# Designing a minibinder for isopropylmalate/homocitrate/citramalate synthase

The target is isopropylmalate/homocitrate/citramalate synthase from Cyanophyceae.

Target sequence: MITKDNFLCPRSRYYGQFTPDNLLFNDNLQEFANRVGYIASLETGGKISPEDSYEQIKALWTKFESASQQLHIAEQTP

Starting binder: MSSSSSEEEKELKKKLERLLEYAKILEEIAREFGDEEFAEKIKSHTKIIREKFGIDFDVKGHHVLLRIFLSRIKSLQ

Every structure and binding effect here is a model prediction, not an experimental finding.

## The aromatic core and its surroundings

Problem: The starting binder is our first baseline, the best design so far. Does F33L+F38M+F53L strengthen its hold on the target?

Solution: No, predicted binding gets weaker, and the pose shifts. On binder helix 1, L33 keeps target Y54 but loses P50 and E51. On helix 2, M38 retains target K58 and W61, while position 53 remains marginal. No single edit can be blamed, and the baseline stays.

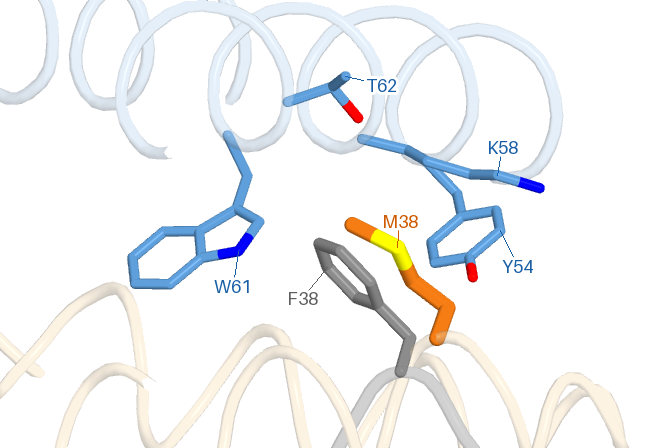
F38M near target K58 and W61, with the old side chain gray, the new one orange and target residues blue. Throughout, dashed lines are the polar contacts of just the one model drawn; some don't hold up in repeat predictions, and the text doesn't count them.

Problem: Would L19F tighten or loosen the grip?

Solution: Tighten it, the model predicts. This helix 1 leucine touches target L29 and F64; phenylalanine keeps both and adds F32 and W61, although binder Y22 loses F32. The larger ring probably fills this hydrophobic pocket more completely. L19F enters the baseline.

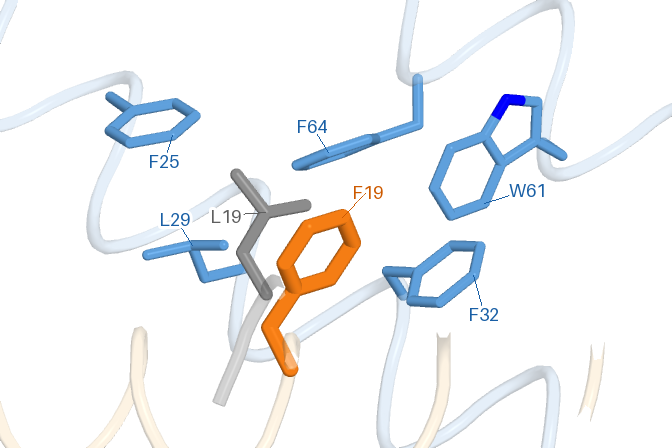
L19F among target L29, F32, W61 and F64.

Problem: If the baseline acquires I42W+F53V+F69D, which way does binding move?

Solution: Sharply downward, by prediction, and the candidate cannot be placed reliably. In the baseline, binder I42 meets target W61, F53 meets F25 and I73, and F69, on helix 3, spans E43, P50, S53, Y54 and I57. Aspartate plausibly suits that partly nonpolar, partly acidic patch poorly, but the other edits may contribute.

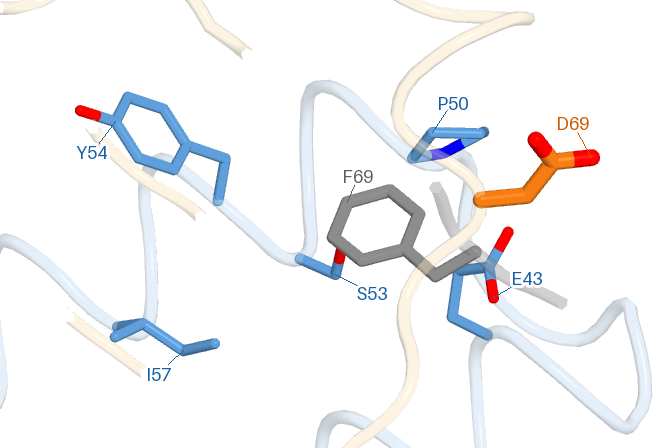
F69D beside target E43, P50, Y54 and I57.

Problem: Is the Y22L+I42Y+I48D version a better binder than the baseline?

Solution: No, it is predicted to be poorer. Binder L22 keeps target A33 and adds F32. Y42 still meets target W61, but neighboring binder T46 no longer does. D48 gives up isoleucine's contact with target A74. Losing nonpolar contact along helix 2 may explain the decline.

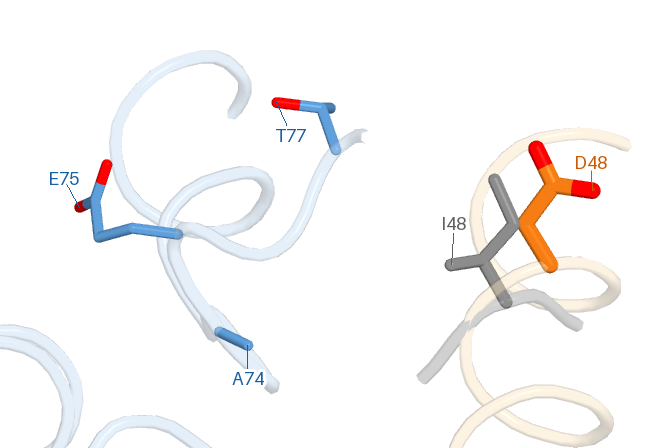
I48D near target A74, E75 and T77.

Problem: Say we engineer in F19M+H45R+L66V. Gain, loss or no real change?

Solution: A predicted loss, with a shifted pose. Binder M19 trades target F32 for F25, and the shorter V66 only grazes V36. R45 forms a salt bridge with target E65 and a hydrogen bond to the A74 backbone, but leaves W61. Binder K15 also loses its hydrogen bond to target N26. New polar contacts do not guarantee a net gain.

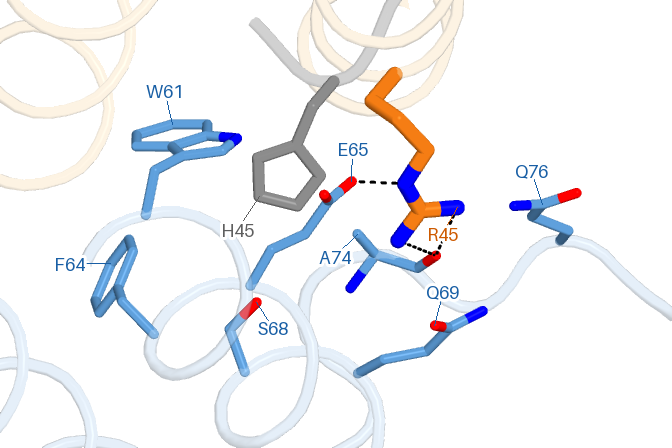
H45R near target W61, E65 and A74.

Problem: Does Y22A+L26R+F33I strengthen the hold?

Solution: No, predicted binding is far weaker, and no dependable pose emerges. In the baseline, binder Y22 touches target A33, L26 nestles against F32 and I57, and F33 covers P50, E51 and Y54. Burying arginine's charge at position 26 is a reasonable suspect, though untested alone.

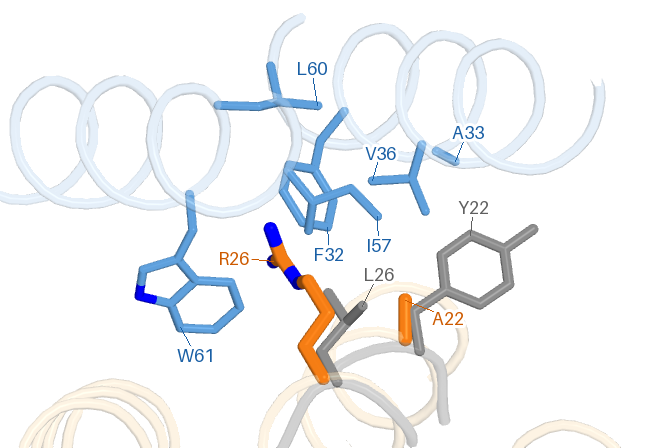
L26R and Y22A, laid onto the earlier design's pose, near target F32, A33 and I57.

## Helix 3 and the edges of the interface

Problem: Would A30I+F38M+F69P tighten or loosen the grip?

Solution: Loosen it, according to the model. The pose shifts, and binder M38 leaves target K58 and W61 to brush R13 and F18. I30 loses alanine's contact with target Y54, and P69 has no lasting partner. Proline may disrupt helix 3, and isoleucine may crowd a site where alanine fits.

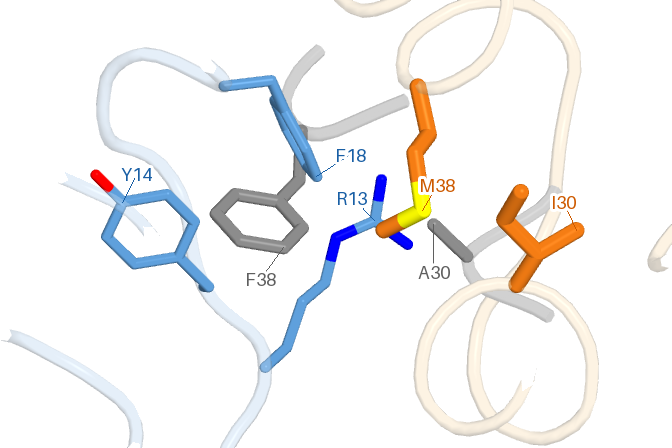
F38M and A30I, with the old binder laid onto the new pose, near target R13, Y14 and F18.

Problem: With F69N alone, which way does binding move?

Solution: Downward, most likely. Binder F69 reaches across target E43, P50, S53, Y54 and I57, whereas asparagine merely skims E43. Helix 1 contacts also rearrange. This isolated edit suggests that a small polar side chain cannot replace the nonpolar surface at position 69.

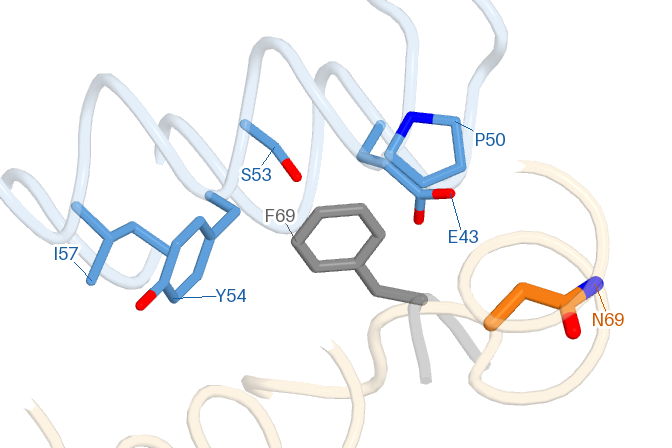
F69N beside target E43, P50, Y54 and I57.

Problem: Does the E8F+F33I+F38Y version outperform the baseline?

Solution: No, they are predicted to be on par. Binder F8 extends its reach from target F18 to Q17, N22, L23 and N26, and Y38 adds Y54. However, I33 loses target P50 and E51, while binder I29 and A30 slip off Y54. Gains at one end of helix 1 may offset losses at the other. The baseline stays.

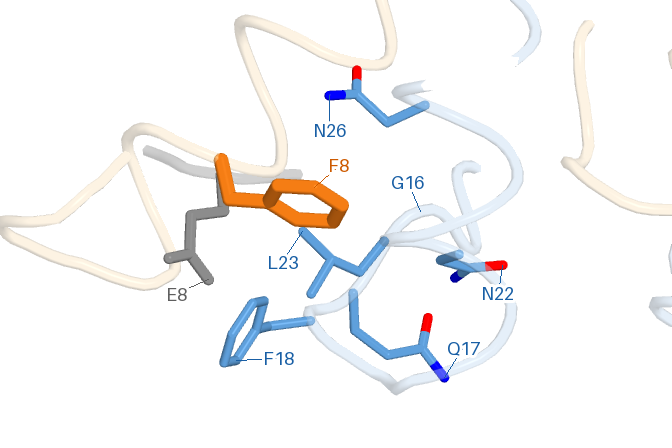
E8F among target Q17, F18, N22, L23 and N26.

Problem: Suppose we introduce L12G+L16N+F69E. Gain, loss or no real change?

Solution: Loss, in the prediction, and the pose moves. Binder G12 gives up target N26, and N16 gives up F25 and L29. E69 keeps only target E43, placing negative charges side by side. Both lost packing and repulsion probably matter.

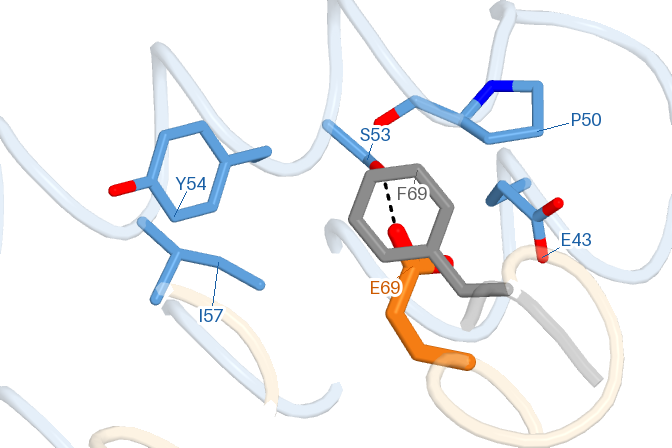
F69E near target E43, P50 and I57.

Problem: Does F38M+K52N+R72K strengthen the hold?

Solution: No, predicted binding stays roughly where it was. Binder M38 keeps target K58 and W61. Position 52 moves its hydrogen bond from the backbone of target H72 to that of I73. K72 loses target T44 but preserves the E43 salt bridge and adds a hydrogen bond to that residue's backbone. The main roles appear preserved, and the baseline stays.

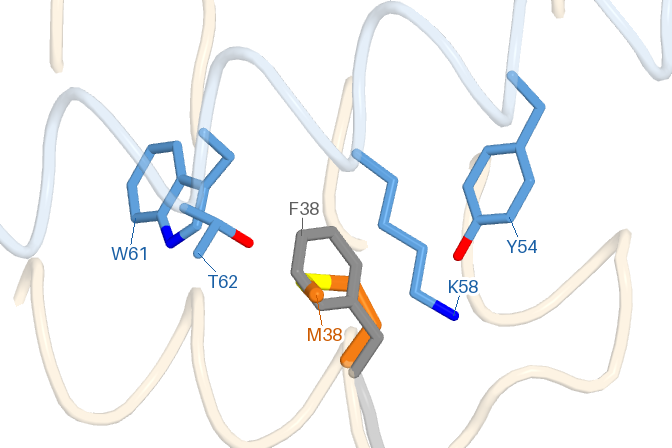
F38M near target Y54, K58 and W61.

Problem: Would I68H tighten or loosen the grip?

Solution: Neither, likely. Binder I68 only brushes target T44, and histidine finds no consistent partner. This helix 3 position seems to contribute little, and the edit is not kept.

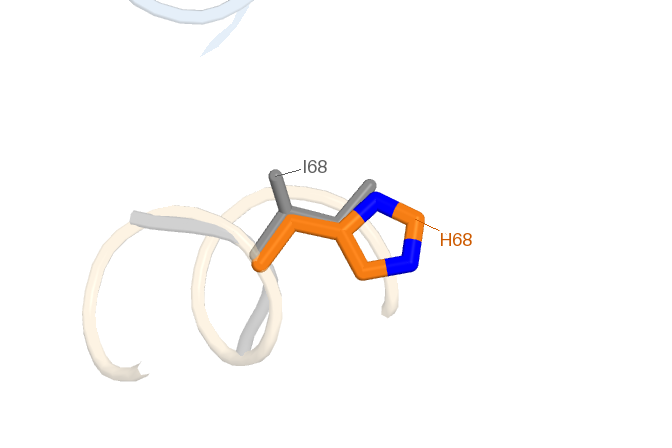
I68H, with the old binder laid onto the new pose and no target residue close enough to draw.

Problem: If the baseline acquires E51K, which way does binding move?

Solution: Probably nowhere. Binder E51, on helix 2, has no stable target contact, and lysine only grazes target Q76. Reversing a charge so far toward the margin apparently changes little, so E51 stays.

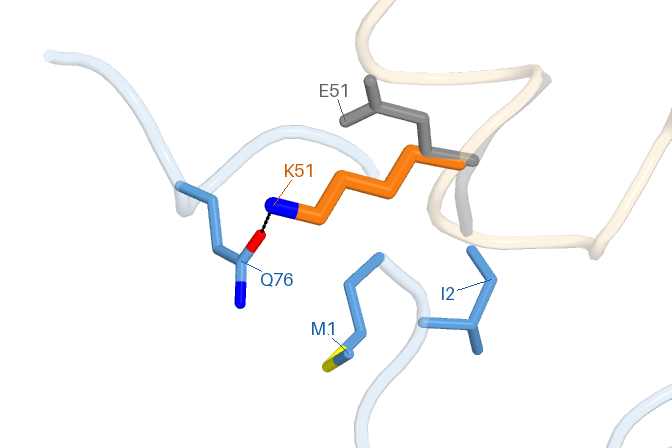
E51K, with the old binder laid onto the new pose, near target M1, I2 and Q76.

## The binding face across the helices

Problem: Is the K15R+H45L+F69L version a better binder than the baseline?

Solution: Yes, it is the better binder by prediction. Binder R15 keeps lysine's hydrogen bond to target N26 and adds others to the N26 backbone and Q30, as arginine's branched tip allows. L45 adds target F64 to W61 and E65. L69 retains only target E43 and P50 but stays nonpolar. The credit cannot be divided, and all three edits join the baseline.

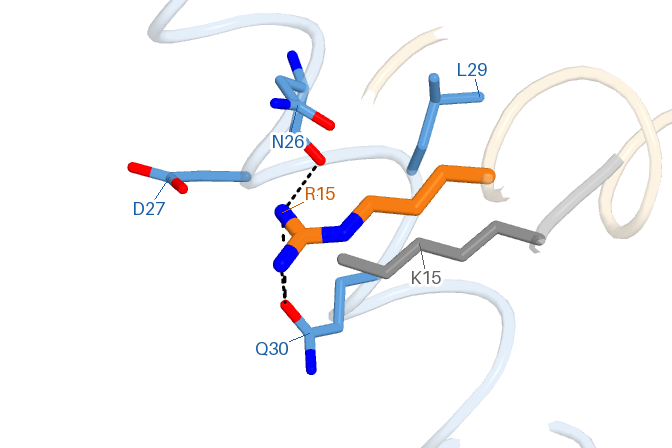
K15R beside target N26, L29 and Q30.

Problem: Say we engineer in L26M+I29A+L65A. Gain, loss or no real change?

Solution: A computed loss. Binder M26 adds target W61 to F32 and I57, but A29 no longer reaches Y54. A65 just brushes target A40, where leucine covered A40, S41 and T44. Binder A30 and D35 also lose packing against target Y54. The truncations to alanine are the likelier cause.

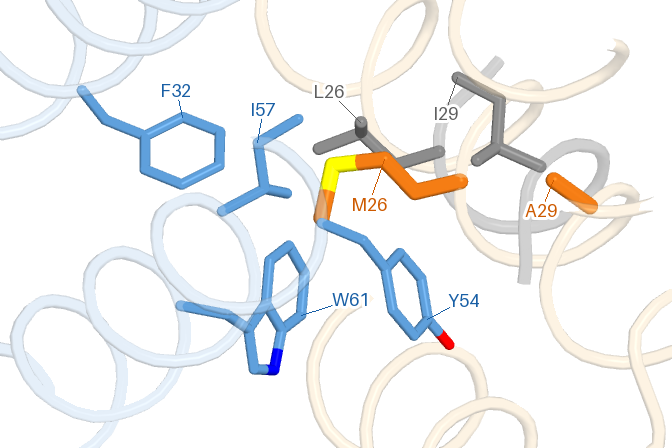
L26M and I29A near target F32, Y54, I57 and W61.

Problem: Does Y22E+F33M+F53Y strengthen the hold?

Solution: Yes, it strengthens predicted binding. Binder Y53 keeps target F25 and I73 and adds a hydrogen bond to N22, presumably through its hydroxyl. E22 loses target V36 but keeps F32 and A33, while M33 loses E51 but keeps Y54. Elsewhere, binder R18 gains contact with target A33. The new hydrogen bond may help, though it is not isolated. This candidate becomes the baseline.

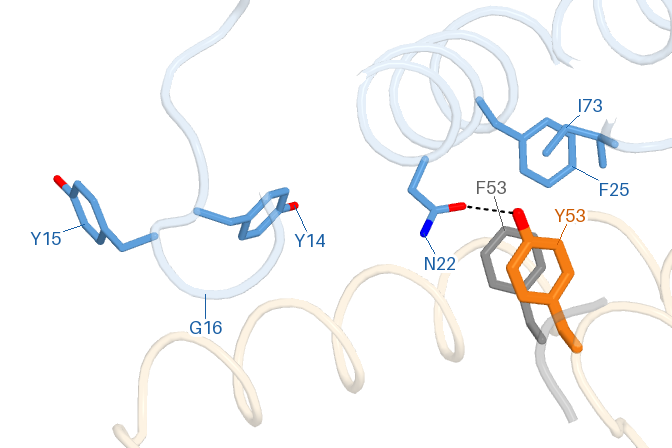
F53Y near target N22, F25 and I73.

Problem: Would E9R+R15K+F19Y tighten or loosen the grip?

Solution: Loosen it greatly, the model says. Binder position 9 stays marginal beside target Q17. K15 loses arginine's hydrogen bonds to target N26 and Q30. Y19 leaves target F32, W61 and F64, touching only L29 and A33. A hydroxyl is probably unwelcome in that hydrophobic pocket, although the loss at position 15 may matter too.

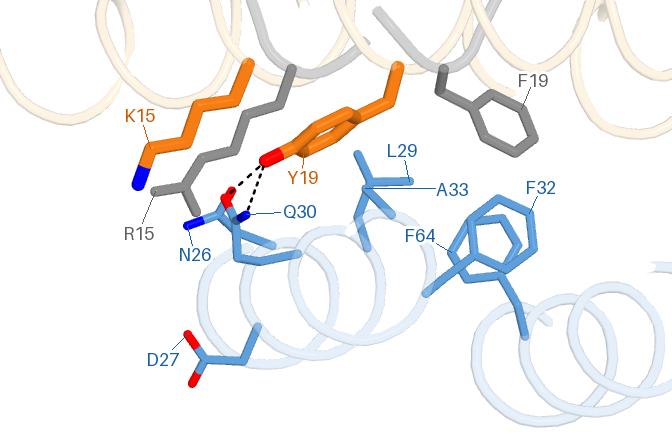
F19Y and R15K near target N26, L29, Q30, F32 and F64.

Problem: With K41S+E51K+L65H, which way does binding move?

Solution: It stays about flat in the prediction. Binder S41 forms hydrogen bonds to target W61 and E65, where lysine only grazed W61. K51 remains unengaged. H65 keeps leucine's contacts and adds a hydrogen bond to target T44. Meanwhile, binder L16 loses target F25 and A30 loses Y54, perhaps canceling the gains. The baseline stays.

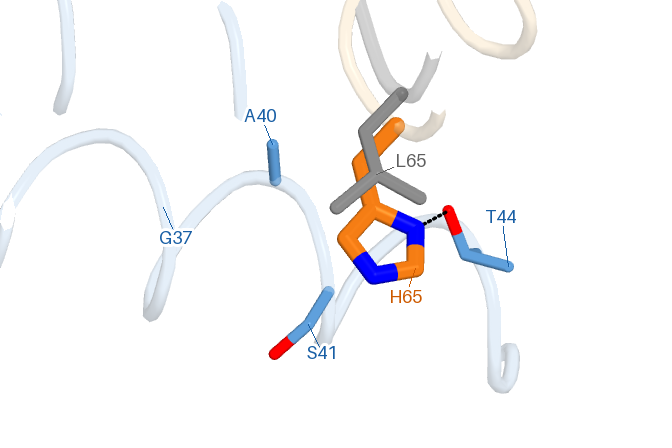
L65H beside target A40, S41 and T44.

## What this target wants

The best design carries L19F, K15R+H45L+F69L and Y22E+F33M+F53Y. It is predicted to bind far better than the starting binder, with a confidently modelled interface.

Final binder: MSSSSSEEEKELKKRLERFLEEAKILEEIAREMGDEEFAEKIKSLTKIIREKYGIDFDVKGHHVLLRILLSRIKSLQ

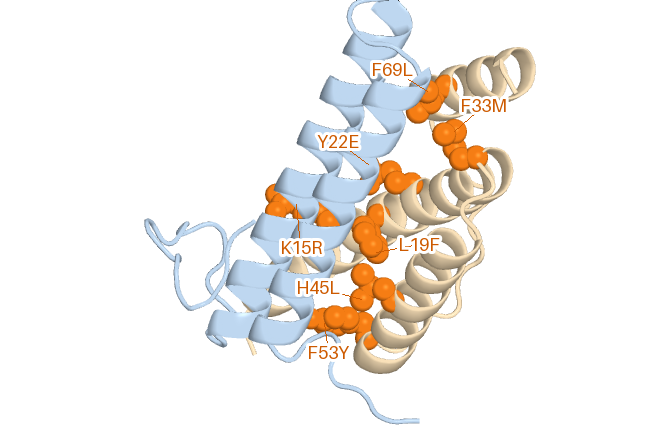
The final complex, with the target pale blue, the binder pale orange and side chains that differ from the start as orange spheres.

The predictions favor a nonpolar core against target L29, F32, I57, W61 and F64. Phenylalanine at binder position 19 has the clearest support, since it improves predicted binding by itself. Binder L26, F38, I42 and L45 surround it, while I29, A30, M33 and D35 enclose target Y54.

On helix 3, they favor a sizeable nonpolar side chain at 69, either leucine or phenylalanine. Position 65 seems to need enough bulk to cover target A40, S41 and T44, and a positive charge at 72 pairs with target E43.

At the rim, the favored design combines packing with hydrogen bonds: binder R15 with target N26 and Q30, and binder Y53 with target N22. Both arrive with other edits, so their individual value is inferred. Binder positions 51 and 68 appear tolerant.

The predictions argue against small polar or acidic residues at 69 and, less directly, against proline there, tyrosine at 19, a buried charge at 26, and shrinking the contacting side chains at 12, 16, 29 and 65. Extra contacts offer little predicted benefit when existing packing is lost alongside them.